Engineer: A leucine lies midway along a helical site that has charged residues at both ends. The target is a type II toxin-antitoxin system RelE/ParE family toxin from Sphingomonadaceae, possibly just one domain of it, and the binder is a nanobody.

The target sequence is: MKLEFAAEAEADLEAIAAFIARDSLQQALRFIAELREACESLTTFPRRFPVAHQDKRGEVRKALYGNYLIFFKIEEETIYVIHILHGATDYEVRFPAP

The starting nanobody is: QVQLVETGGGLVQAGGSLRLSCAASGNIYRIYVMGWFRQAPGKQRELVAAISSSGSTNYADSVKGRFTISRDNTKGSVYLQMNSLKPEDTAVYYCAAIILDREGRLEEYWGRGTQVTVSS

How should I read the structures and outcomes?

Analyst: All of them are model predictions, with no experimental test behind them. Numbering runs sequentially along each chain, without an antibody scheme. The leucine you mention is the target's L25, and the starting nanobody has no reliably predicted binding pose.

Engineer: What does S52T, in the nanobody's CDR2, do?

Analyst: Predicted affinity rises. The mutant has a defined pose, with T52 resting against the target's E14. Threonine keeps the hydroxyl and adds a methyl group, which may improve the fit, though there are no earlier contacts to compare. This becomes the best design so far.

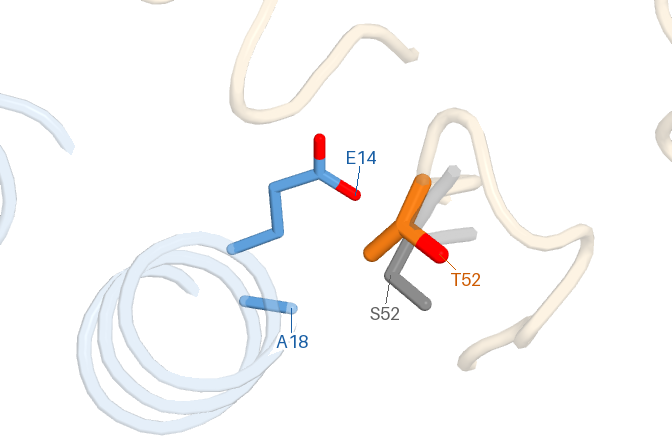
S52T near target E14 and A18, with the old side chain gray, the new one orange and target residues blue. These views use one predicted model apiece and draw its polar contacts as dashes; some don't hold up in repeat predictions, and the text doesn't count them.

Engineer: With T52 in place, what about Y32R in CDR1?

Analyst: Predicted affinity is far lower. The binder's Y32 hydrogen-bonds to target E10 and R36 while packing against L13, E14 and I32. With arginine, no convincing pose remains. It probably cannot replace the ring's packing, and it would bring positive charge near R36.

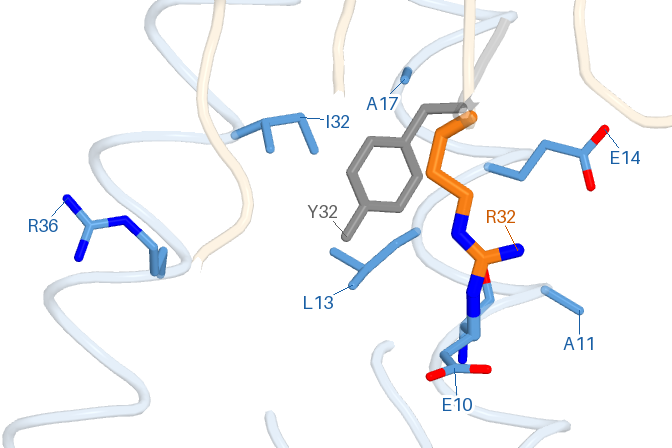
Y32R shown with target E10, L13, E14, I32 and R36 among its neighbors.

Engineer: How does L106Y in CDR3 fare?

Analyst: It ranks much lower. The binder's L106 lies on a nonpolar patch formed by target L29, I32 and A33, and the tyrosine mutant cannot be placed with confidence. A longer, rigid ring may fit poorly where leucine's branched tip sits.

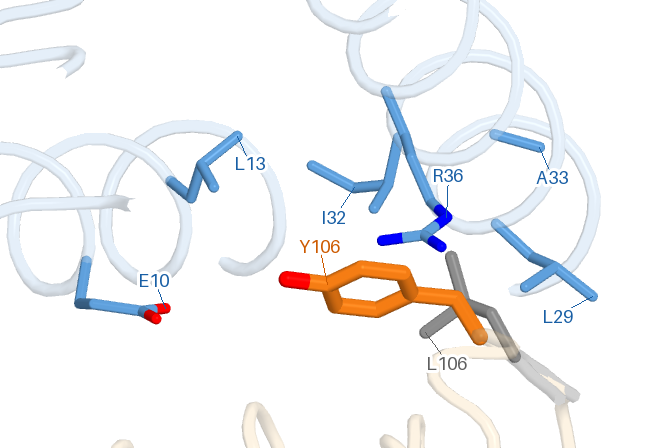
L106Y beside target L29, I32, A33 and R36.

Engineer: Suppose we return to binder position 52 with T52D.

Analyst: That is expected to reduce affinity. Threonine packs against the target's E14, whereas aspartate puts a negative charge close to that glutamate. Repulsion is the likely cost, so T52 stays.

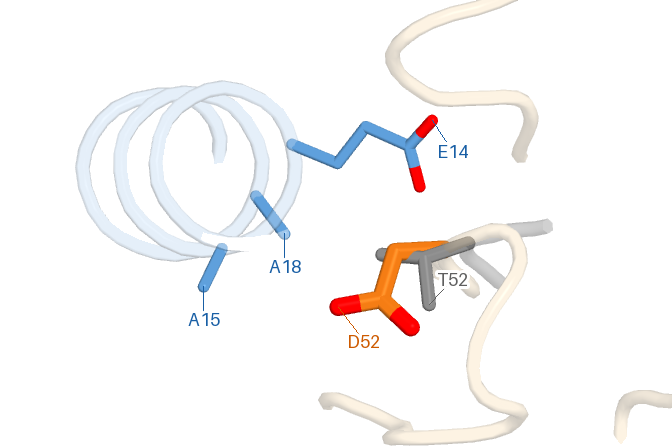
T52D with target E14, A15 and A18.

Engineer: And I31V, in CDR1?

Analyst: It is predicted to be harmless, with no real gain. Either side chain only grazes the target's E14, which may be why removing a carbon matters so little. The neighboring binder residue Y32 loses its packing on E14 without apparent cost. The edit is not carried forward.

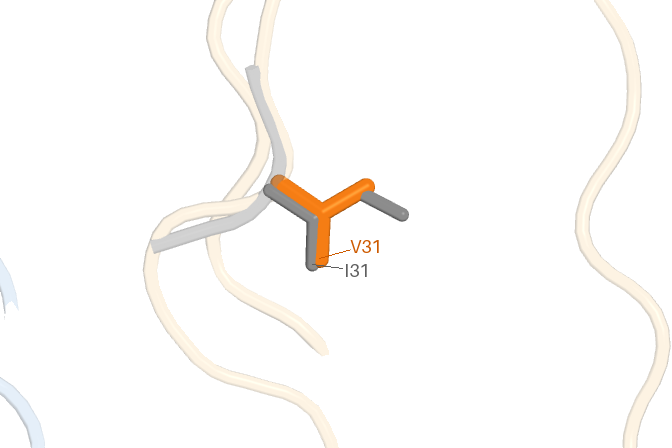
I31V, with no target residue near enough to be drawn.

Engineer: What happens with S53L in CDR2?

Analyst: Predicted affinity falls. The binder's S53 hydrogen-bonds to target E14 through its hydroxyl. Leucine has no such group and bonds to E14 only through the backbone. Losing a polar partner for the carboxylate plausibly contributes to the drop.

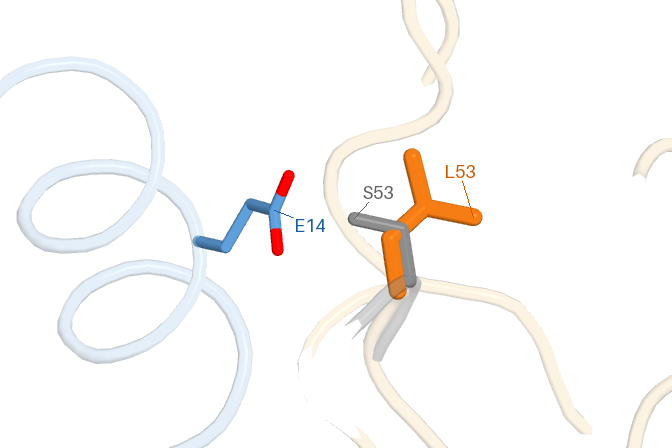
S53L next to target E14.

Engineer: Where does E108V, in CDR3, come out?

Analyst: It ranks higher. The glutamate packs against target L29 alone, while valine reaches both L25 and L29. Exchanging a charge for a compact hydrocarbon group seems to suit those leucines. The best design so far now carries S52T/E108V.

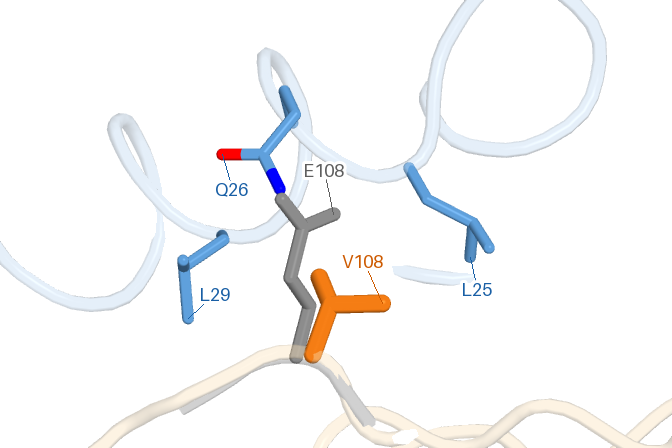
E108V with target L25, Q26 and L29.

Engineer: On that background, what does N58K in CDR2 give?

Analyst: This edit is predicted to be harmful. Both asparagine and lysine pack against the target's R22, and the binder's I98 even gains contact with target I32. The contacts alone don't explain the loss, though a positive charge beside arginine may be unfavorable.

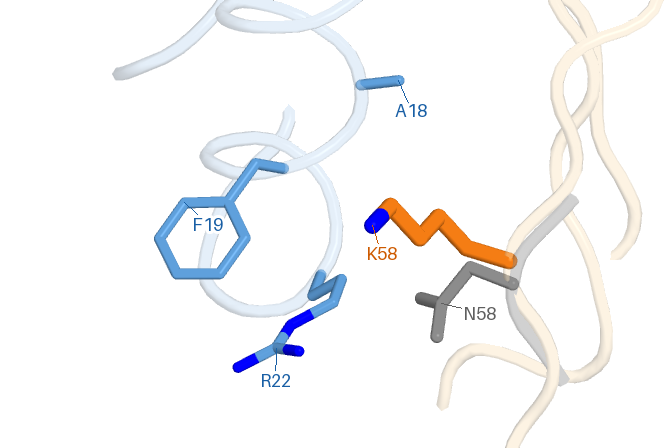
N58K near target A18, F19 and R22.

Engineer: What if the binder takes S53Y?

Analyst: Its ranking is about unchanged. In the best design so far, S53 bonds to target E14 through both backbone and side chain. Tyrosine keeps only the backbone bond, but the binder's S54 gains a backbone bond to E14. That may supply compensation the leucine mutant lacks. We keep serine.

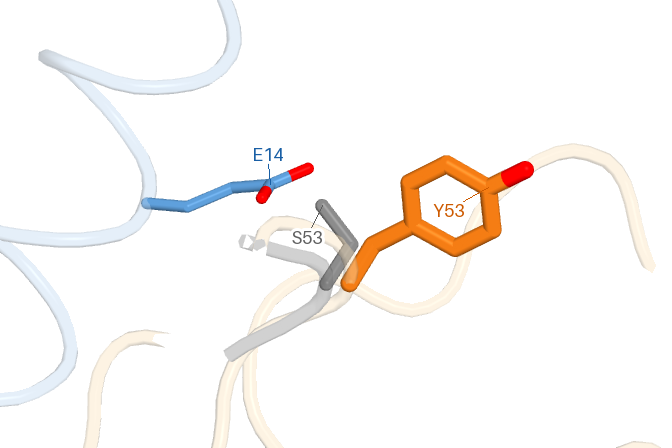
S53Y alongside target E14.

Engineer: How about V33T in CDR1?

Analyst: Predicted affinity falls steeply. The binder's V33 packs on target A18, and with threonine the pose becomes uncertain. The two side chains are nearly the same shape, so the likely problem is a hydroxyl facing a nonpolar stretch of helix.

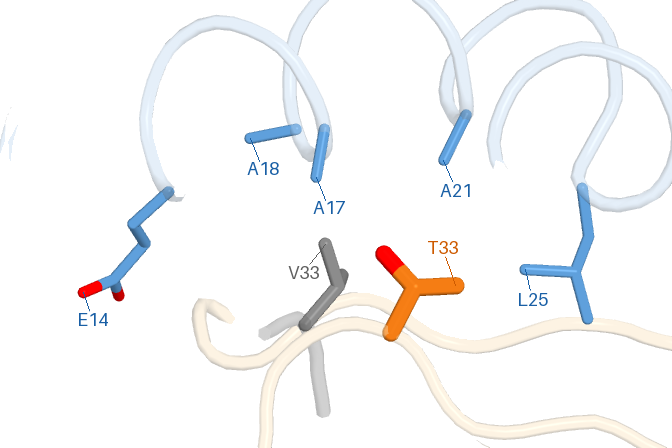
V33T with target E14, A17, A18, A21 and L25.

Engineer: What is the prediction for S53K?

Analyst: It ranks far lower. Serine's hydrogen bonds to target E14 give way to a complex with no dependable pose. Lysine might look like a natural partner for glutamate, but opposite charges do not guarantee a workable geometry. The contacts don't show why the penalty is so large.

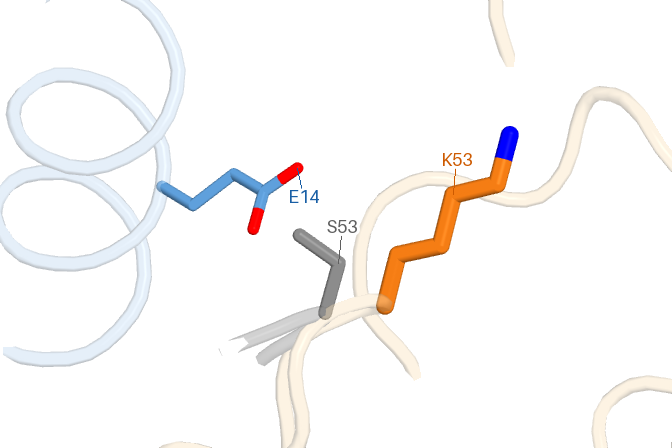
S53K and the target's E14.

Engineer: And Y32Q in the binder?

Analyst: It is expected to reduce affinity greatly. The mutant has no trustworthy pose. Glutamine can form hydrogen bonds, but it probably cannot reach target E10 and R36 while also covering L13 and I32 as the tyrosine ring does.

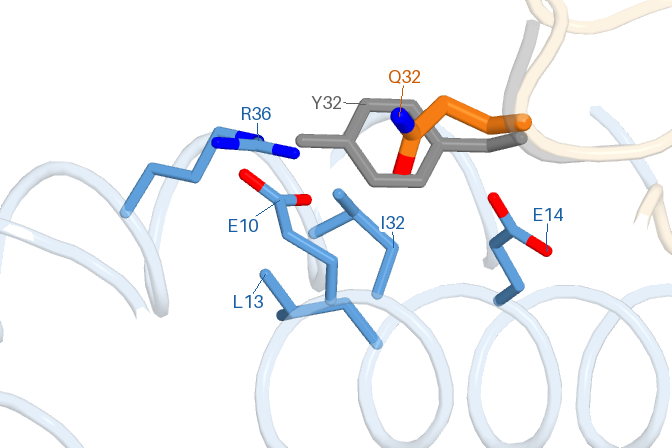
Y32Q among target E10, L13, E14, I32 and R36.

Engineer: What does L106Q do to the design?

Analyst: Predicted affinity is lower. Glutamine retains leucine's contact with target I32 but loses L29 and A33, and new packing of binder L100 against target R36 does not make up for it. A polar amide seems a poor match for this patch, although the pose survives, unlike with tyrosine.

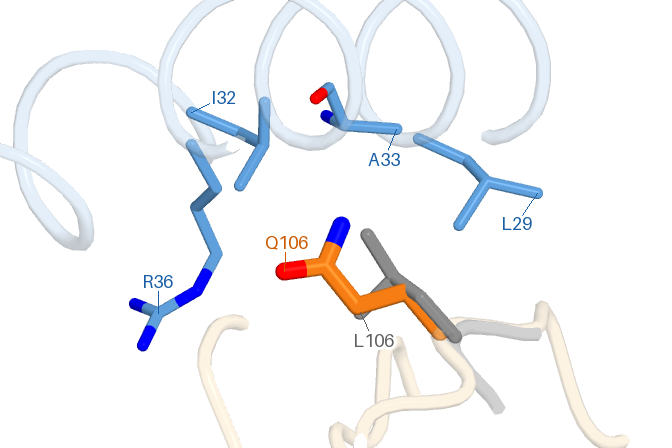
L106Q with target L29, I32, A33 and R36.

Engineer: Where does Y32W land?

Analyst: It ranks much lower, and the pose is again unresolved. Tryptophan is aromatic, but it is bulkier and lacks the hydroxyl that bonds to target E10 and R36. Taken with arginine and glutamine, this suggests that the position needs tyrosine's particular combination of ring and polar tip.

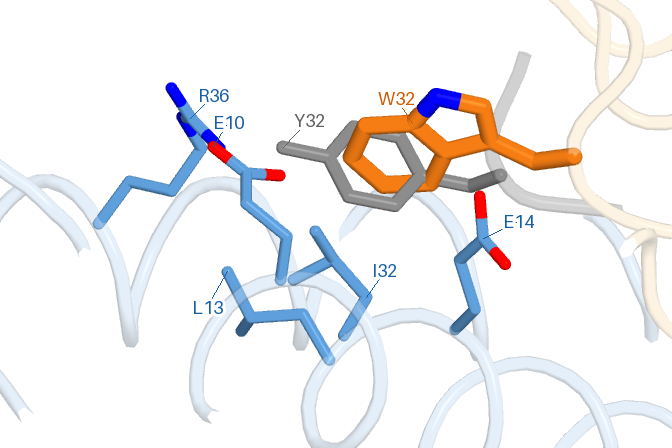
Y32W surrounded by target E10, L13, E14, I32 and R36.

Engineer: What about tryptophan in CDR3, with L106W?

Analyst: That is predicted to be very harmful. Leucine's packing on target L29, I32 and A33 is replaced by no clear binding arrangement. Both large aromatics fare worse here than glutamine, so size and shape appear to matter even more than polarity.

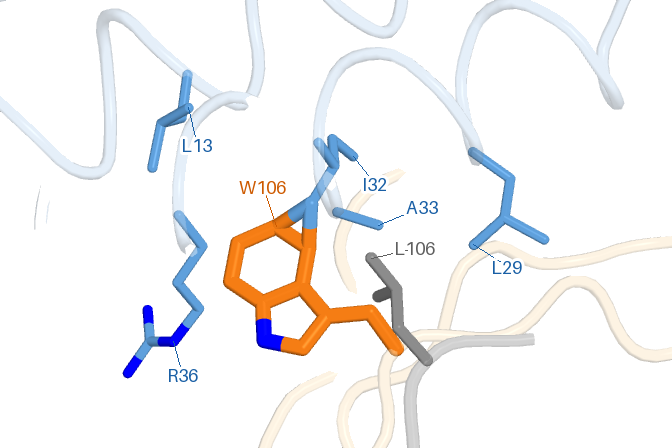
L106W near target L13, L29, I32, A33 and R36.

Engineer: How does V33I compare with the best design so far?

Analyst: It ranks lower. Isoleucine keeps valine's contact with target A18 and adds A17, while binder I98 picks up target I32. Those additions don't account for the decline. The extra carbon may sit awkwardly against the helix, and more contact need not mean a better fit.

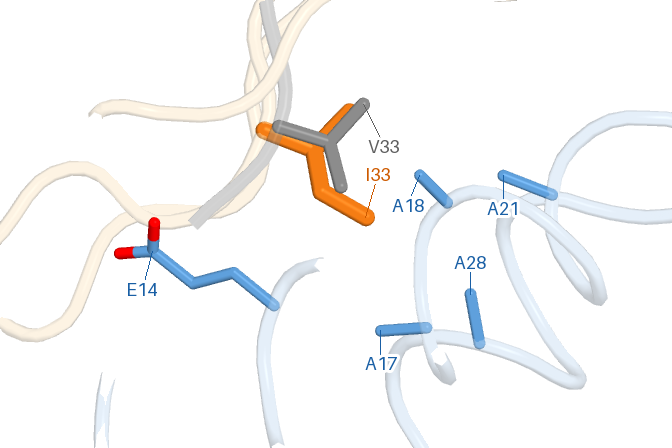
V33I with target E14, A17, A18, A21 and A28.

Engineer: What comes of I98Y in CDR3?

Analyst: Predicted affinity drops sharply. The binder's I98 nestles against target L25, A28 and L29, whereas the tyrosine mutant has no reliable placement. The space beside that small alanine may accept a branched aliphatic group but not a long ring with a polar end.

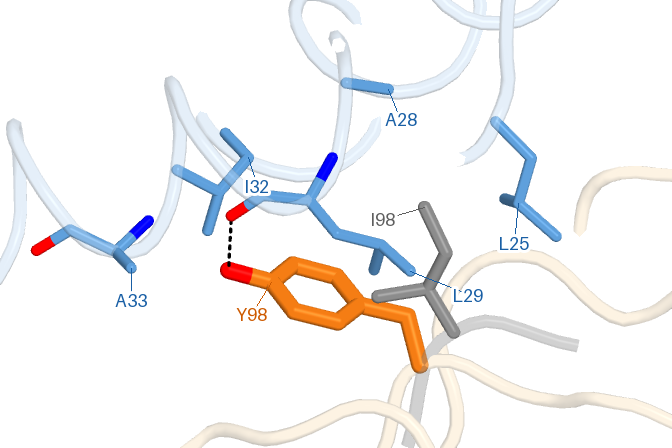
I98Y beside target L25, A28, L29, I32 and A33.

Engineer: And V33D in CDR1?

Analyst: Predicted affinity is much lower. Valine's contact with target A18 gives way to an uncertain pose. Aspartate would probably bury a charge against alanines, close to the target's acidic E14. As with threonine, polarity appears unwelcome here.

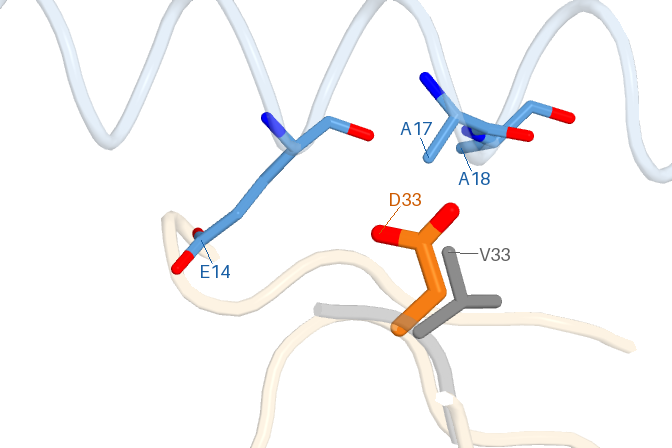
V33D laid onto the earlier design's pose, with target E14, A17 and A18.

Engineer: What does V33F do?

Analyst: It is expected to enhance affinity greatly. Valine touches target A18, while phenylalanine packs against A21 and L25 instead. Next door, binder Y32 trades its packing on target E14 for packing on E10. The ring seems to fill nonpolar space that neither valine nor isoleucine reaches, so reach and shape apparently count along with hydrophobicity. This edit is kept.

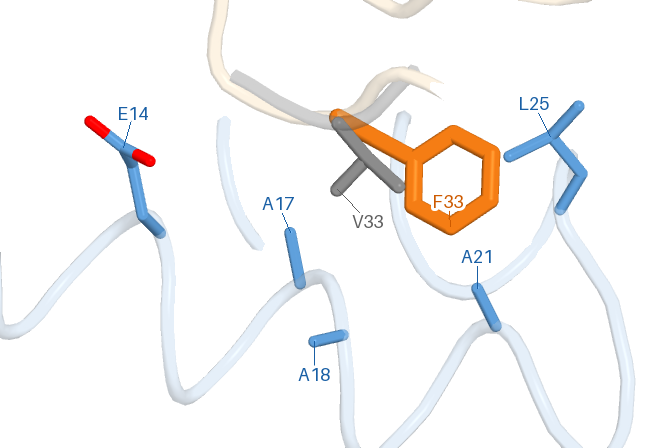
V33F with target E14, A17, A18, A21 and L25.

Engineer: Which design is best overall?

Analyst: The one carrying V33F/S52T/E108V. It ranks far higher than the starting nanobody, and its interface is predicted with confidence.

Its sequence is: QVQLVETGGGLVQAGGSLRLSCAASGNIYRIYFMGWFRQAPGKQRELVAAITSSGSTNYADSVKGRFTISRDNTKGSVYLQMNSLKPEDTAVYYCAAIILDREGRLEVYWGRGTQVTVSS

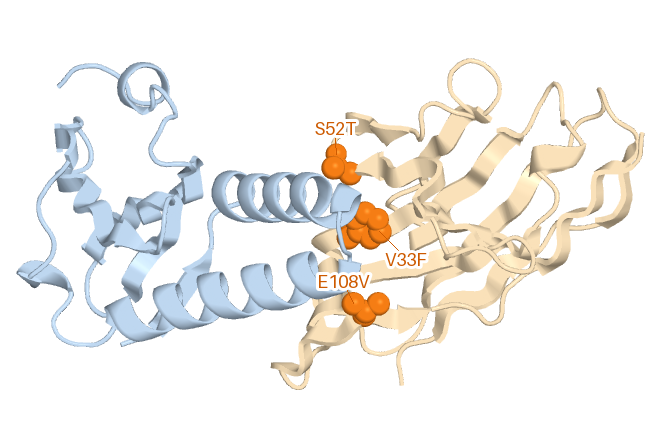
The final complex, with the target pale blue, the binder pale orange and side chains that differ from the start as orange spheres.

Engineer: So what does this target want from a binder?

Analyst: The predictions favor well-fitted nonpolar side chains around the target's L25 and L29. Binder F33 covers A21 and L25, I98 and V108 meet both leucines, and L106 extends the packing to I32 and A33. The framework's F37 and W110 also touch L25, though neither is varied here.

At the charged end, the predictions favor binder Y32, whose ring packs on target L13 and I32 while its hydroxyl bonds to E10 and R36. Binder R30, also unvaried, forms a salt bridge with E10. Near target E14, threonine is preferred at binder position 52, and serine or tyrosine serves at 53. Binder N58 and L47 rest against target R22.

The predictions argue against replacing binder Y32, against bulky aromatics at 98 or 106, and against polar side chains at 33 or 106. They also disfavor isoleucine at 33, leucine or lysine at 53, and like charges beside the target's E14 or R22. The aromatic ring they reward is phenylalanine at binder position 33, where it can reach the target's L25.